The target was a bacterial protein containing a PadR-type N-terminal domain, a fold found in transcription regulators. Its site spanned helices, strands and a loop, mixing aromatic rings and prolines with charged side chains.

Target sequence: MNIEDWKSQLKRGTLEFCILLLIQSEPSYGYGIISKLEQYPIVAAKENTIYPLLRRLLKEGYIDANWREGTEGLPPRKYYSLTEKGLEYISAMSKEWTNLVCSIEALKGGASWTKD

Starting binder, a 63-residue minibinder: NIKKEILEEIDEKMDKMERYLERMTVKMKKNGGSDSEEKREYEKVIEEAMELLYELMEIKKKL

The two are predicted to dock like this:
């Protein structure tokens, strides 16, 4: 396993959380999410990855979708926003993320246990 | 039942049109620095797709 495989595993485990965090910060459309994630290389993803995740989040009830008309020659776009269930899910994911980060930092800084 | 099926089909077509519009817009921007005939072709396709998407939105509103 090389470092690129490791990075891919990290992306697969965190991308849904990142998408929900973006939608929490502001209502977002699919290609807007793709564009914003490009700023974060480890979780950047293309439409073939992003849209199935959005479809699943819709189906599970974590987000809602509403069509908005474009202005000044812009196309209409499907905007996603969080539901109450989505907000609760983000809260739970954030707590577990903190637990994970704290555990990893403890292992890195207090490595008295054997890895070998 | 039939109304639900029609609405689901309309939503699916609208989703496909939105993604198509975004892909064409990206392609137009990559080719658009030259004011080429290719850019004008993308603009025409985008305009036609936008019109269709707005028509689907109106149909959905009426159901």
């Amino acid at each position: 396993m090389n470092i690129e495989d490791w990075k891919s595993q990290l992306k697969r485990g965190t991308l849904e959380f990142c998408i929900l965090l973006l939608i929490q910060s502001e209502p977002s459309y699919g290609y807007g999410i793709i564009s914003k994630l490009e700023q974060y290389p480890i979780v950047a993803a293309k439409e073939n990855t992003i849209y199935p995740l959005l479809r699943r989040l819709l189906k599970e009830g974590y987000i809602d979708a509403n069509w908005r008309e474009g202005t000044e020659g812009l196309p209409p776009r499907k905007y996603y926003s969080l539901t109450e269930k989505g907000l609760e899910y983000i809260s739970a994911m954030s707590k577990e993320w903190t637990n994970l980060v704290c555990s990893i930092e403890a292992l890195k800084g207090g490595a008295s246990w054997t890895k070998d | 039942n039939i109304k639900k099926e029609i609405l689901e089909e309309i939503d699916e077509k609208m989703d496909k049109m939105e993604r198509y519009l975004e892909r064409m817009t990206v392609k137009m921007k990559k080719n658009g620095g030259s004011d080429s005939e290719e850019k004008r072709e993308y603009e025409k396709v985008i305009e036609e797709a936008m019109e269709l998407l707005y028509e689907l939105m109106e149909i959905k509103k009426k159901l």

The binder's first helix lay against target Tyr31, Glu47, Tyr51, Trp67, Arg77 and Lys78, while its second met Trp67 and the loop from Glu69 to Pro76. All structures and binding outcomes here were computer predictions, not measurements. Each candidate edited the running best, initially the starting binder.

## Candidate 1: Asp15Tyr

Binder Asp15, on the first helix, had formed a salt bridge with target Lys78. After Asp15Tyr, the predicted interface was far less stable. The binder could not be placed reliably, so any reason is tentative, but a rigid ring may have fitted poorly here.

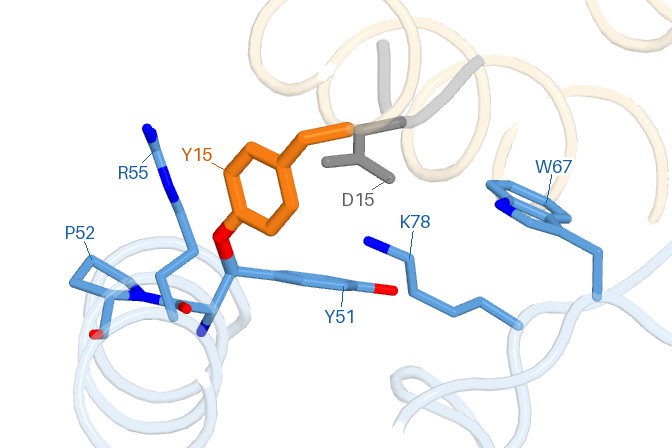
Asp15Tyr near target Tyr51, Trp67 and Lys78, with the old side chain gray, the new orange and target residues blue. Only one of the repeated predictions is pictured each time, with dashes for its possible hydrogen bonds; the text follows the consensus of the predictions, so the two can differ.

## Candidate 2: Ile46Lys

Binder Ile46, on the second helix, had made no lasting target contact. With Ile46Lys, predicted affinity rose sharply, and this became the running best. Lys46 hydrogen-bonded to the backbone of target Gly73 and lay against Gly73 and Pro75. Neighboring contacts also rearranged, but a long side chain with a donor at its tip probably helped anchor the loop.

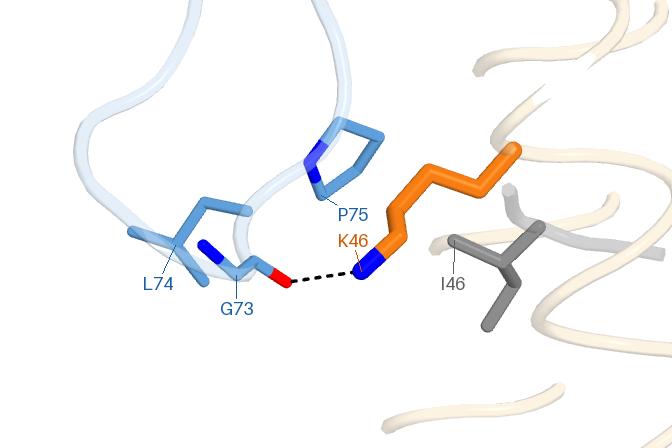
Ile46Lys beside target Gly73, Leu74 and Pro75, with the old binder overlaid on the new pose.

## Candidate 3: Arg19Leu/Lys46Glu

Binder Arg19 had paired with target Glu47 and touched Tyr51, close to the like-charged Arg55; binder Lys46 had held Gly73 and Pro75. In the model, Arg19Leu/Lys46Glu made the binder far less potent. No credible pose emerged. Leucine cannot form a salt bridge and glutamate cannot donate to a backbone carbonyl, so either edit could have been responsible.

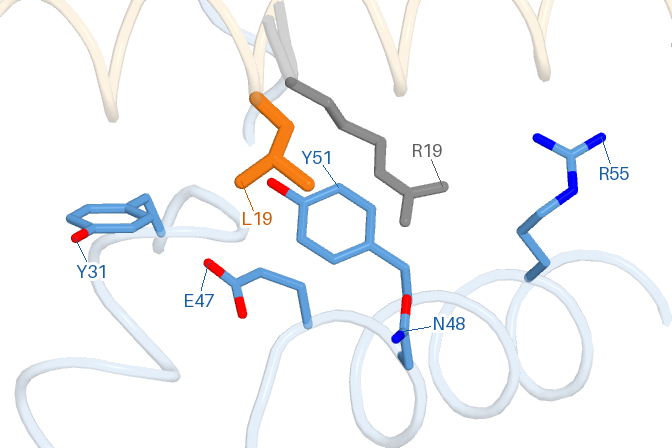
Arg19Leu near target Glu47, Tyr51 and Arg55.

## Candidate 4: Met50Gln

Binder Met50 had rested against target Glu69 and Pro76. Following Met50Gln, the binder was expected to hold less tightly. Gln50 hydrogen-bonded to the backbone of target Leu74 and touched Pro75, but binder Lys46 lost its hold on the loop. The new bond apparently did not repay that loss.

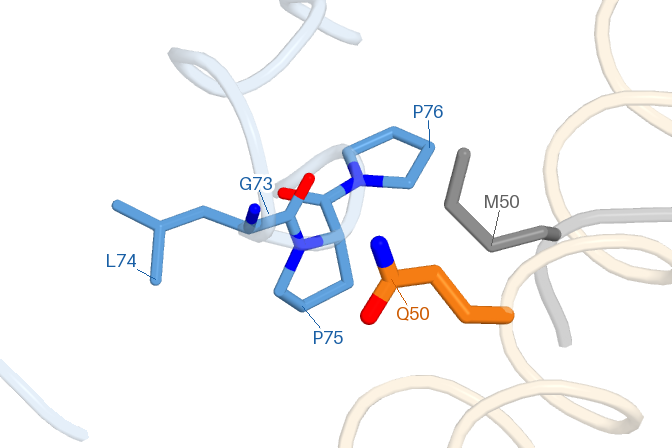
Met50Gln beside target Leu74, Pro75 and Pro76, with the old binder overlaid on the new pose.

## Candidate 5: Asp15Met/Leu53Phe

Binder Asp15 had paired with target Lys78, and binder Leu53 had touched Glu69 and Pro76. The Asp15Met/Leu53Phe variant was predicted to bind better and became the running best. Met15 nestled against target Tyr51, Trp67 and Lys78, while Phe53 added Trp67 and Arg68 to the leucine's contacts. Broader nonpolar packing probably outweighed the lost salt bridge, though neither edit was tested alone.

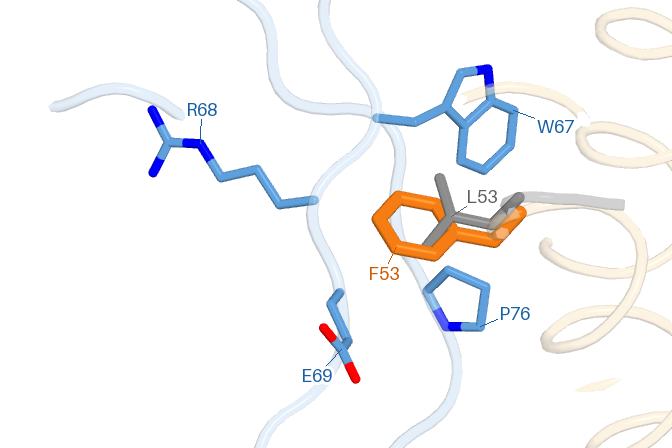
Leu53Phe against target Trp67, Arg68, Glu69 and Pro76.

## Candidate 6: Glu47Ala

The binder's own Glu47, on the second helix, had no consistent partner on the target. I'd call Glu47Ala about neutral for predicted binding, and it was not kept. Alanine made no regular contact either, suggesting that this position lay outside the interface.

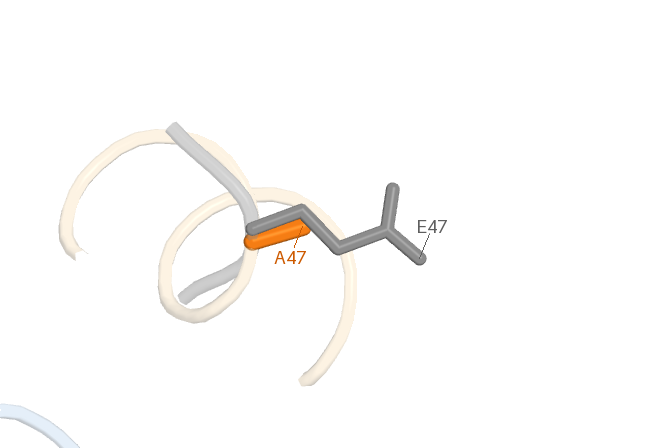
Binder Glu47Ala, with no target residue close enough to draw.

## Candidate 7: Met15Glu/Glu22His

Binder Met15 had touched target Tyr51, Trp67 and Lys78; binder Glu22 had touched Tyr31 and paired with Arg77. After Met15Glu/Glu22His, the modelled interface was less stable. Glu15 formed salt bridges with target Arg55 and Lys78, while His22 kept Tyr31 but lost Arg77. That loss, or the cost of placing a charge against aromatic rings, may have outweighed the new pairs.

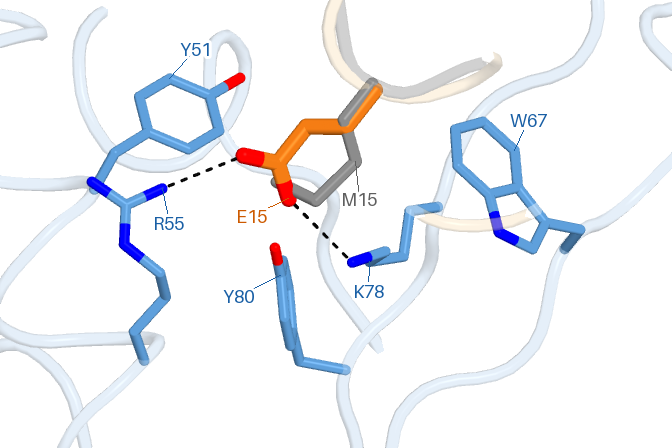
Met15Glu among target Tyr51, Arg55, Trp67 and Lys78.

## Candidate 8: Glu18Ile/Arg23Gln

Binder Glu18 had lain against target Trp67 and Arg77 and hydrogen-bonded to the Lys78 backbone; binder Arg23 had paired with target Glu47. With Glu18Ile/Arg23Gln, computed affinity fell. Ile18 touched Trp67, Pro75 and Pro76 but could not make the backbone bond. Gln23 only hydrogen-bonded to target Glu47, and binder Arg19 lost its salt bridge there too, so either edit may have contributed.

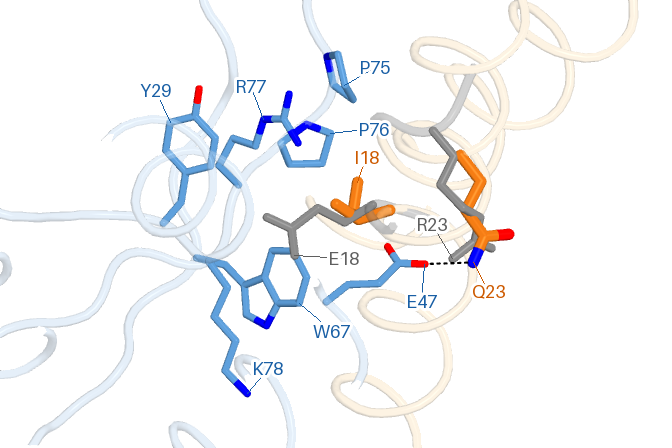
Glu18Ile/Arg23Gln near target Glu47, Trp67, Pro76 and Lys78.

## Candidate 9: Met14Gln/Lys46Tyr

Binder Met14 had touched target Trp67 and Pro76, and binder Lys46 had gripped the loop at Gly73. Met14Gln/Lys46Tyr left the binder far less potent in the prediction. Its placement was too uncertain to read contacts. An amide may have suited the nonpolar patch poorly, or a stiff ring may have missed the loop's backbone.

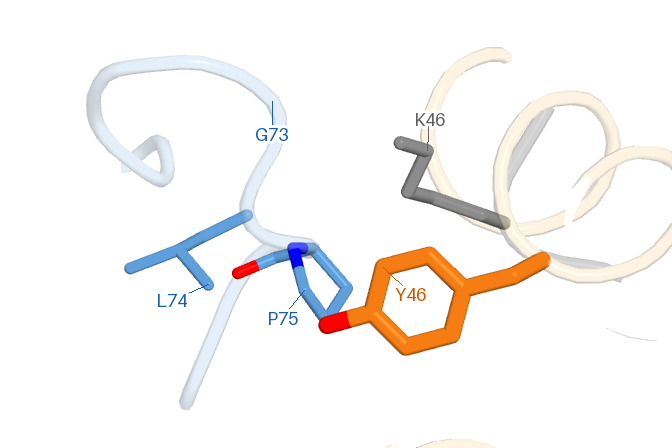
Lys46Tyr near target Gly73, Leu74 and Pro75, with the variant overlaid on the earlier pose.

## Candidate 10: Glu18Met/Glu41Lys

Binder Glu18 had contacted target Trp67, Arg77 and the Lys78 backbone, whereas binder Glu41 had no regular partner. Following Glu18Met/Glu41Lys, the binder was predicted to hold less tightly. Met18 touched target Tyr51 and Trp67, and Lys41 stayed clear. The missing backbone bond was the likelier cause, although the edits were not separated.

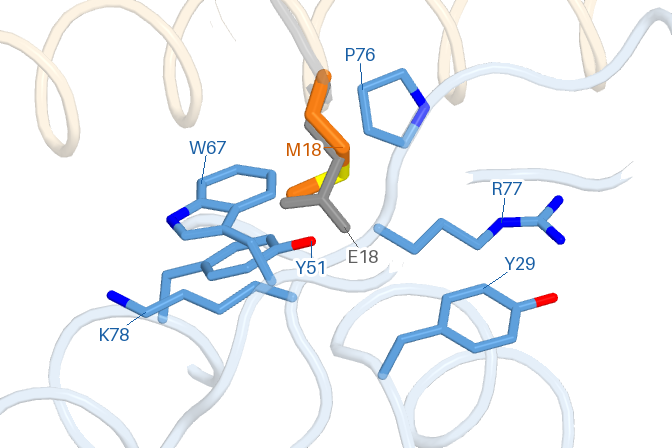
Glu18Met near target Tyr51, Trp67, Arg77 and Lys78.

## Candidate 11: Leu21Lys/Glu22Arg

Binder Leu21 had rested on target Pro75, and binder Glu22 had met Tyr31 and Arg77. The Leu21Lys/Glu22Arg variant was expected to bind far worse. The model found no dependable pose. Adding positive charges near target Arg77 plausibly replaced attraction with repulsion.

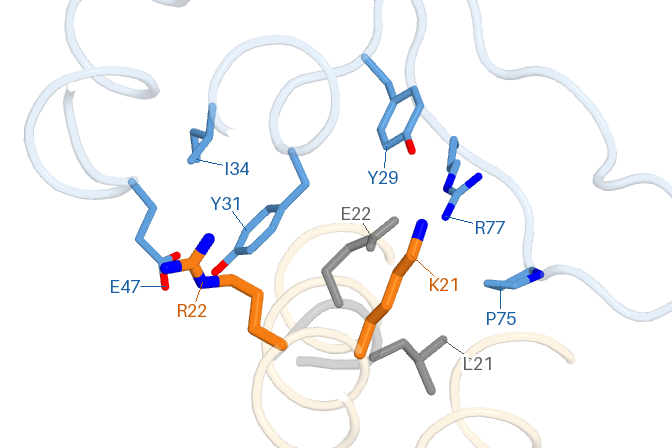
Leu21Lys/Glu22Arg near target Tyr31, Pro75 and Arg77, with the variant overlaid on the earlier pose.

## Candidate 12: Glu18Arg

Binder Glu18 had sat against target Trp67 and Arg77, bonded to the Lys78 backbone. I'd call Glu18Arg a heavy loser for predicted binding. Arg18 bonded instead to the backbone of target Pro75 and Pro76, close to the positive Arg77. The pose shifted, and binder Arg23 lost target Glu47. Reversing the charge probably dislodged the helix.

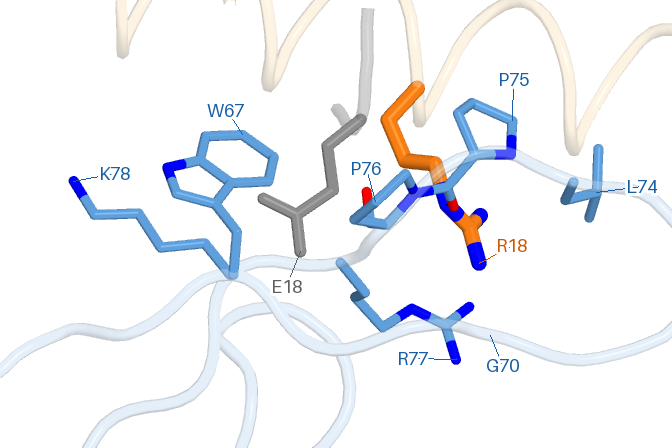
Glu18Arg near target Pro75, Pro76, Arg77 and Lys78.

## Candidate 13: Asp11Trp

Binder Asp11 had hydrogen-bonded to target Trp67 and paired with Lys78. After Asp11Trp, the computed interface was far less stable. Trp11 touched target Ala65, Trp67 and Lys78 without either polar link; binder Met15 also lost Trp67, and Glu18 its backbone bond. The bulky ring seemed to disrupt a connected set of interactions.

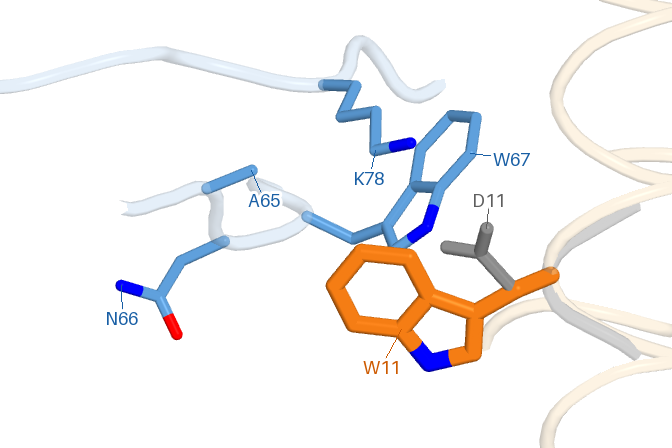
Asp11Trp beside target Ala65, Trp67 and Lys78.

## Candidate 14: Leu21Ala/Ala49Val

Binder Leu21 and Ala49 had touched target Pro75 and Pro76, respectively. With Leu21Ala/Ala49Val, predicted affinity decreased. Val49 still met Pro76, but Ala21 no longer reached the target, and binder Glu18 traded its backbone bond for a salt bridge with target Arg77. Thinner packing over the prolines may have contributed.

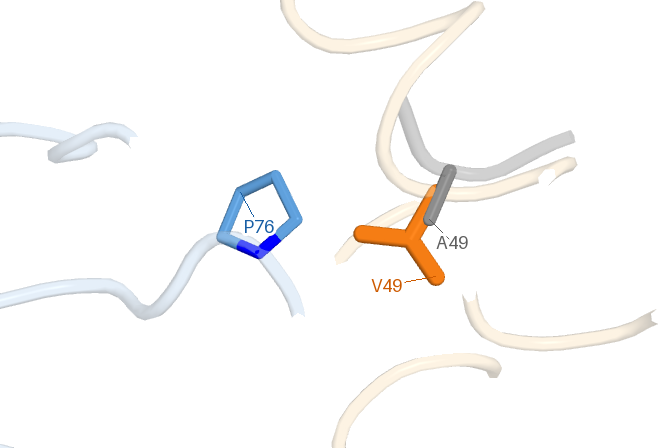
Ala49Val beside target Pro76.

## Candidate 15: Ala49Leu/Leu56Tyr

On the binder's second helix, Ala49 had touched target Pro76 and Leu56 had touched Trp67. Ala49Leu/Leu56Tyr made the binder more potent in the model, and it became the running best. Both residues kept their partners, while binder Lys60 gained a hydrogen bond to target Asn66 and binder Met14 lost Pro76. The larger side chains perhaps filled the interface better, though their shares remained unknown.

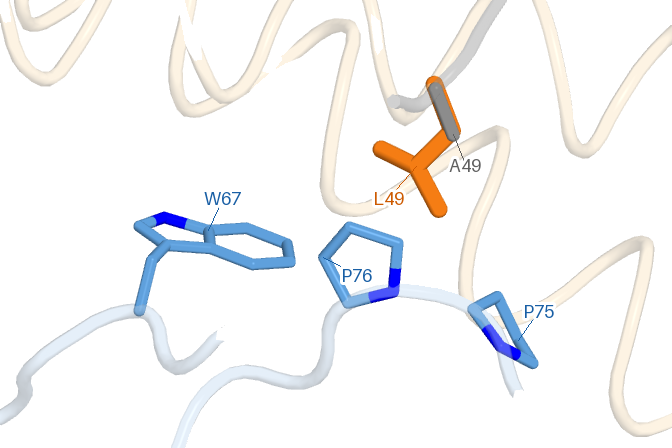
Ala49Leu near target Trp67, Pro75 and Pro76.

## Candidate 16: Met14Leu/Glu22Phe

Binder Met14 had leaned on target Trp67, and binder Glu22 had contacted Tyr31 and Arg77. Following Met14Leu/Glu22Phe, the binder was expected to hold less tightly. Leu14 kept Trp67 and Phe22 kept Tyr31, but the Arg77 salt bridge and binder Glu18's backbone bond disappeared. Nonpolar contact apparently could not replace them.

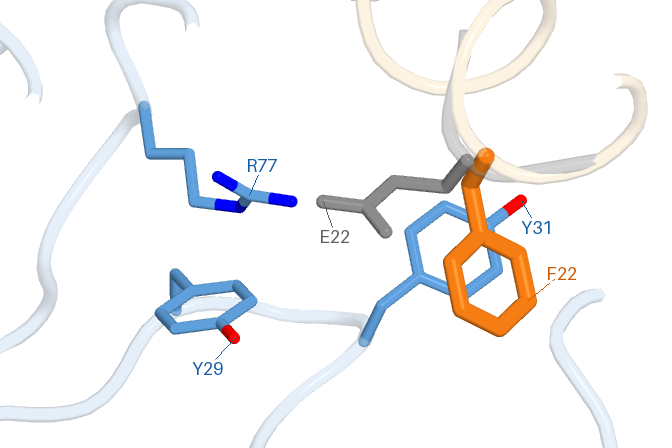
Glu22Phe near target Tyr29, Tyr31 and Arg77.

## Candidate 17: Lys46Gln

Binder Lys46 had bonded to the backbone of target Gly73 and touched Pro75. The Lys46Gln variant was predicted to bind about equally, so lysine stayed. Gln46 reproduced both contacts, suggesting that the position needed a flexible hydrogen-bond donor more than a positive charge.

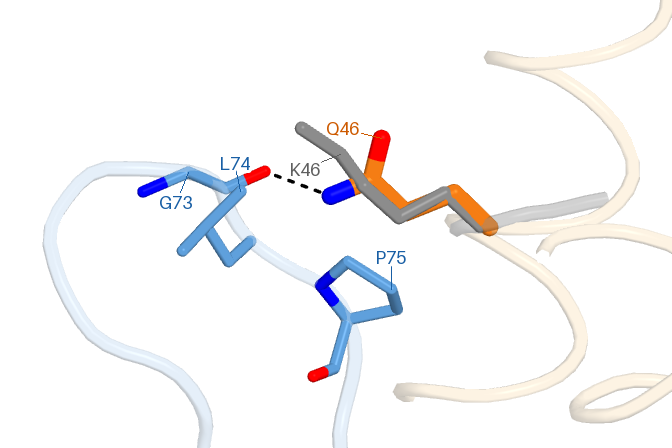
Lys46Gln beside target Gly73, Leu74 and Pro75.

## Candidate 18: Glu22Lys/Val26Glu

Binder Glu22 had touched target Tyr31 and paired with Arg77, while binder Val26 had only grazed Tyr31. I'd call Glu22Lys/Val26Glu a loser for predicted binding. Lys22 retained Tyr31 without the salt bridge, and Glu26 found no lasting partner. Losing the Arg77 pairing was again a plausible cause, though position 22 was never edited alone.

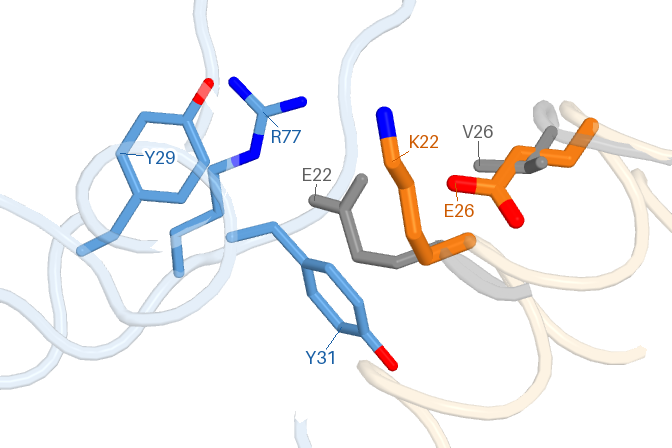
Glu22Lys/Val26Glu near target Tyr29, Tyr31 and Arg77.

## Candidate 19: Glu18Asp

Binder Glu18 had reached target Trp67, Arg77 and the Lys78 backbone. After Glu18Asp, the predicted interface was less stable. Asp18 kept only Trp67. With the same charge but one carbon fewer, it was probably too short to make the backbone bond.

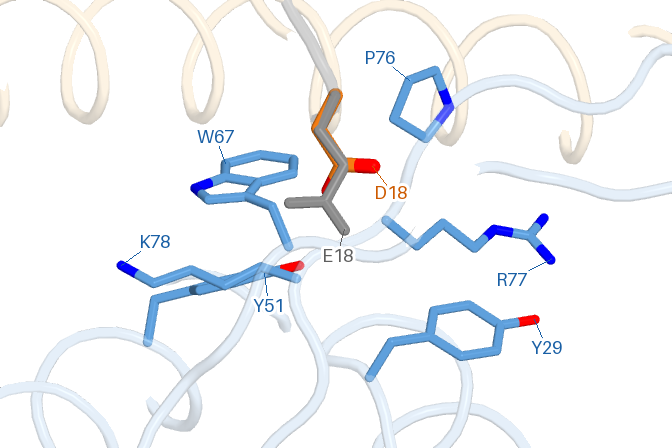
Glu18Asp near target Trp67, Arg77 and Lys78.

## What this target wanted

The overall best was candidate 15, carrying Asp15Met/Ile46Lys/Ala49Leu/Leu53Phe/Leu56Tyr. It was predicted to bind far better than the start, with a confidently modelled interface.

Final sequence: NIKKEILEEIDEKMMKMERYLERMTVKMKKNGGSDSEEKREYEKVKEELMELFYEYMEIKKKL

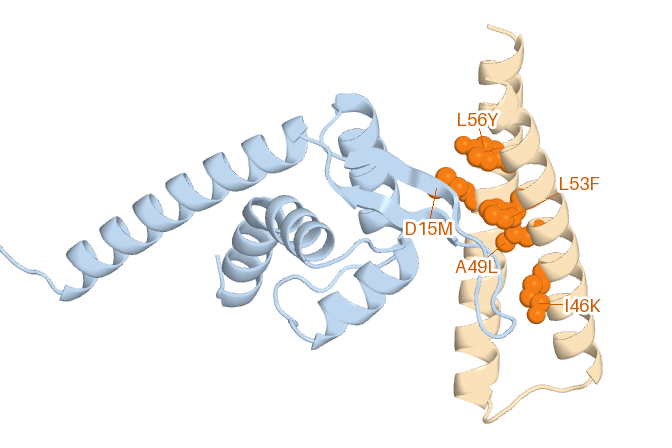
The final complex, with the target pale blue, the binder pale orange and side chains differing from the start as orange spheres.

The predictions favored nonpolar and aromatic packing around target Trp67, Pro75 and Pro76, supplied by binder Met14, Met15, Leu21, Leu49, Met50, Phe53 and Tyr56. At binder position 46, they favored a flexible donor, lysine or glutamine, reaching the backbone of target Gly73.

Around that core, they favored binder Asp11 for target Trp67 and Lys78, and specifically glutamate at binder position 18 for the Lys78 backbone. Evidence from paired edits also supported keeping binder Glu22 opposite target Arg77, and binder Arg19 and Arg23 opposite target Glu47.

They disfavored bulky rings at binder positions 11 and 15, glutamine at 50, positive charge facing target Arg77, and new contacts gained at the expense of the backbone bonds to target Gly73 and Lys78.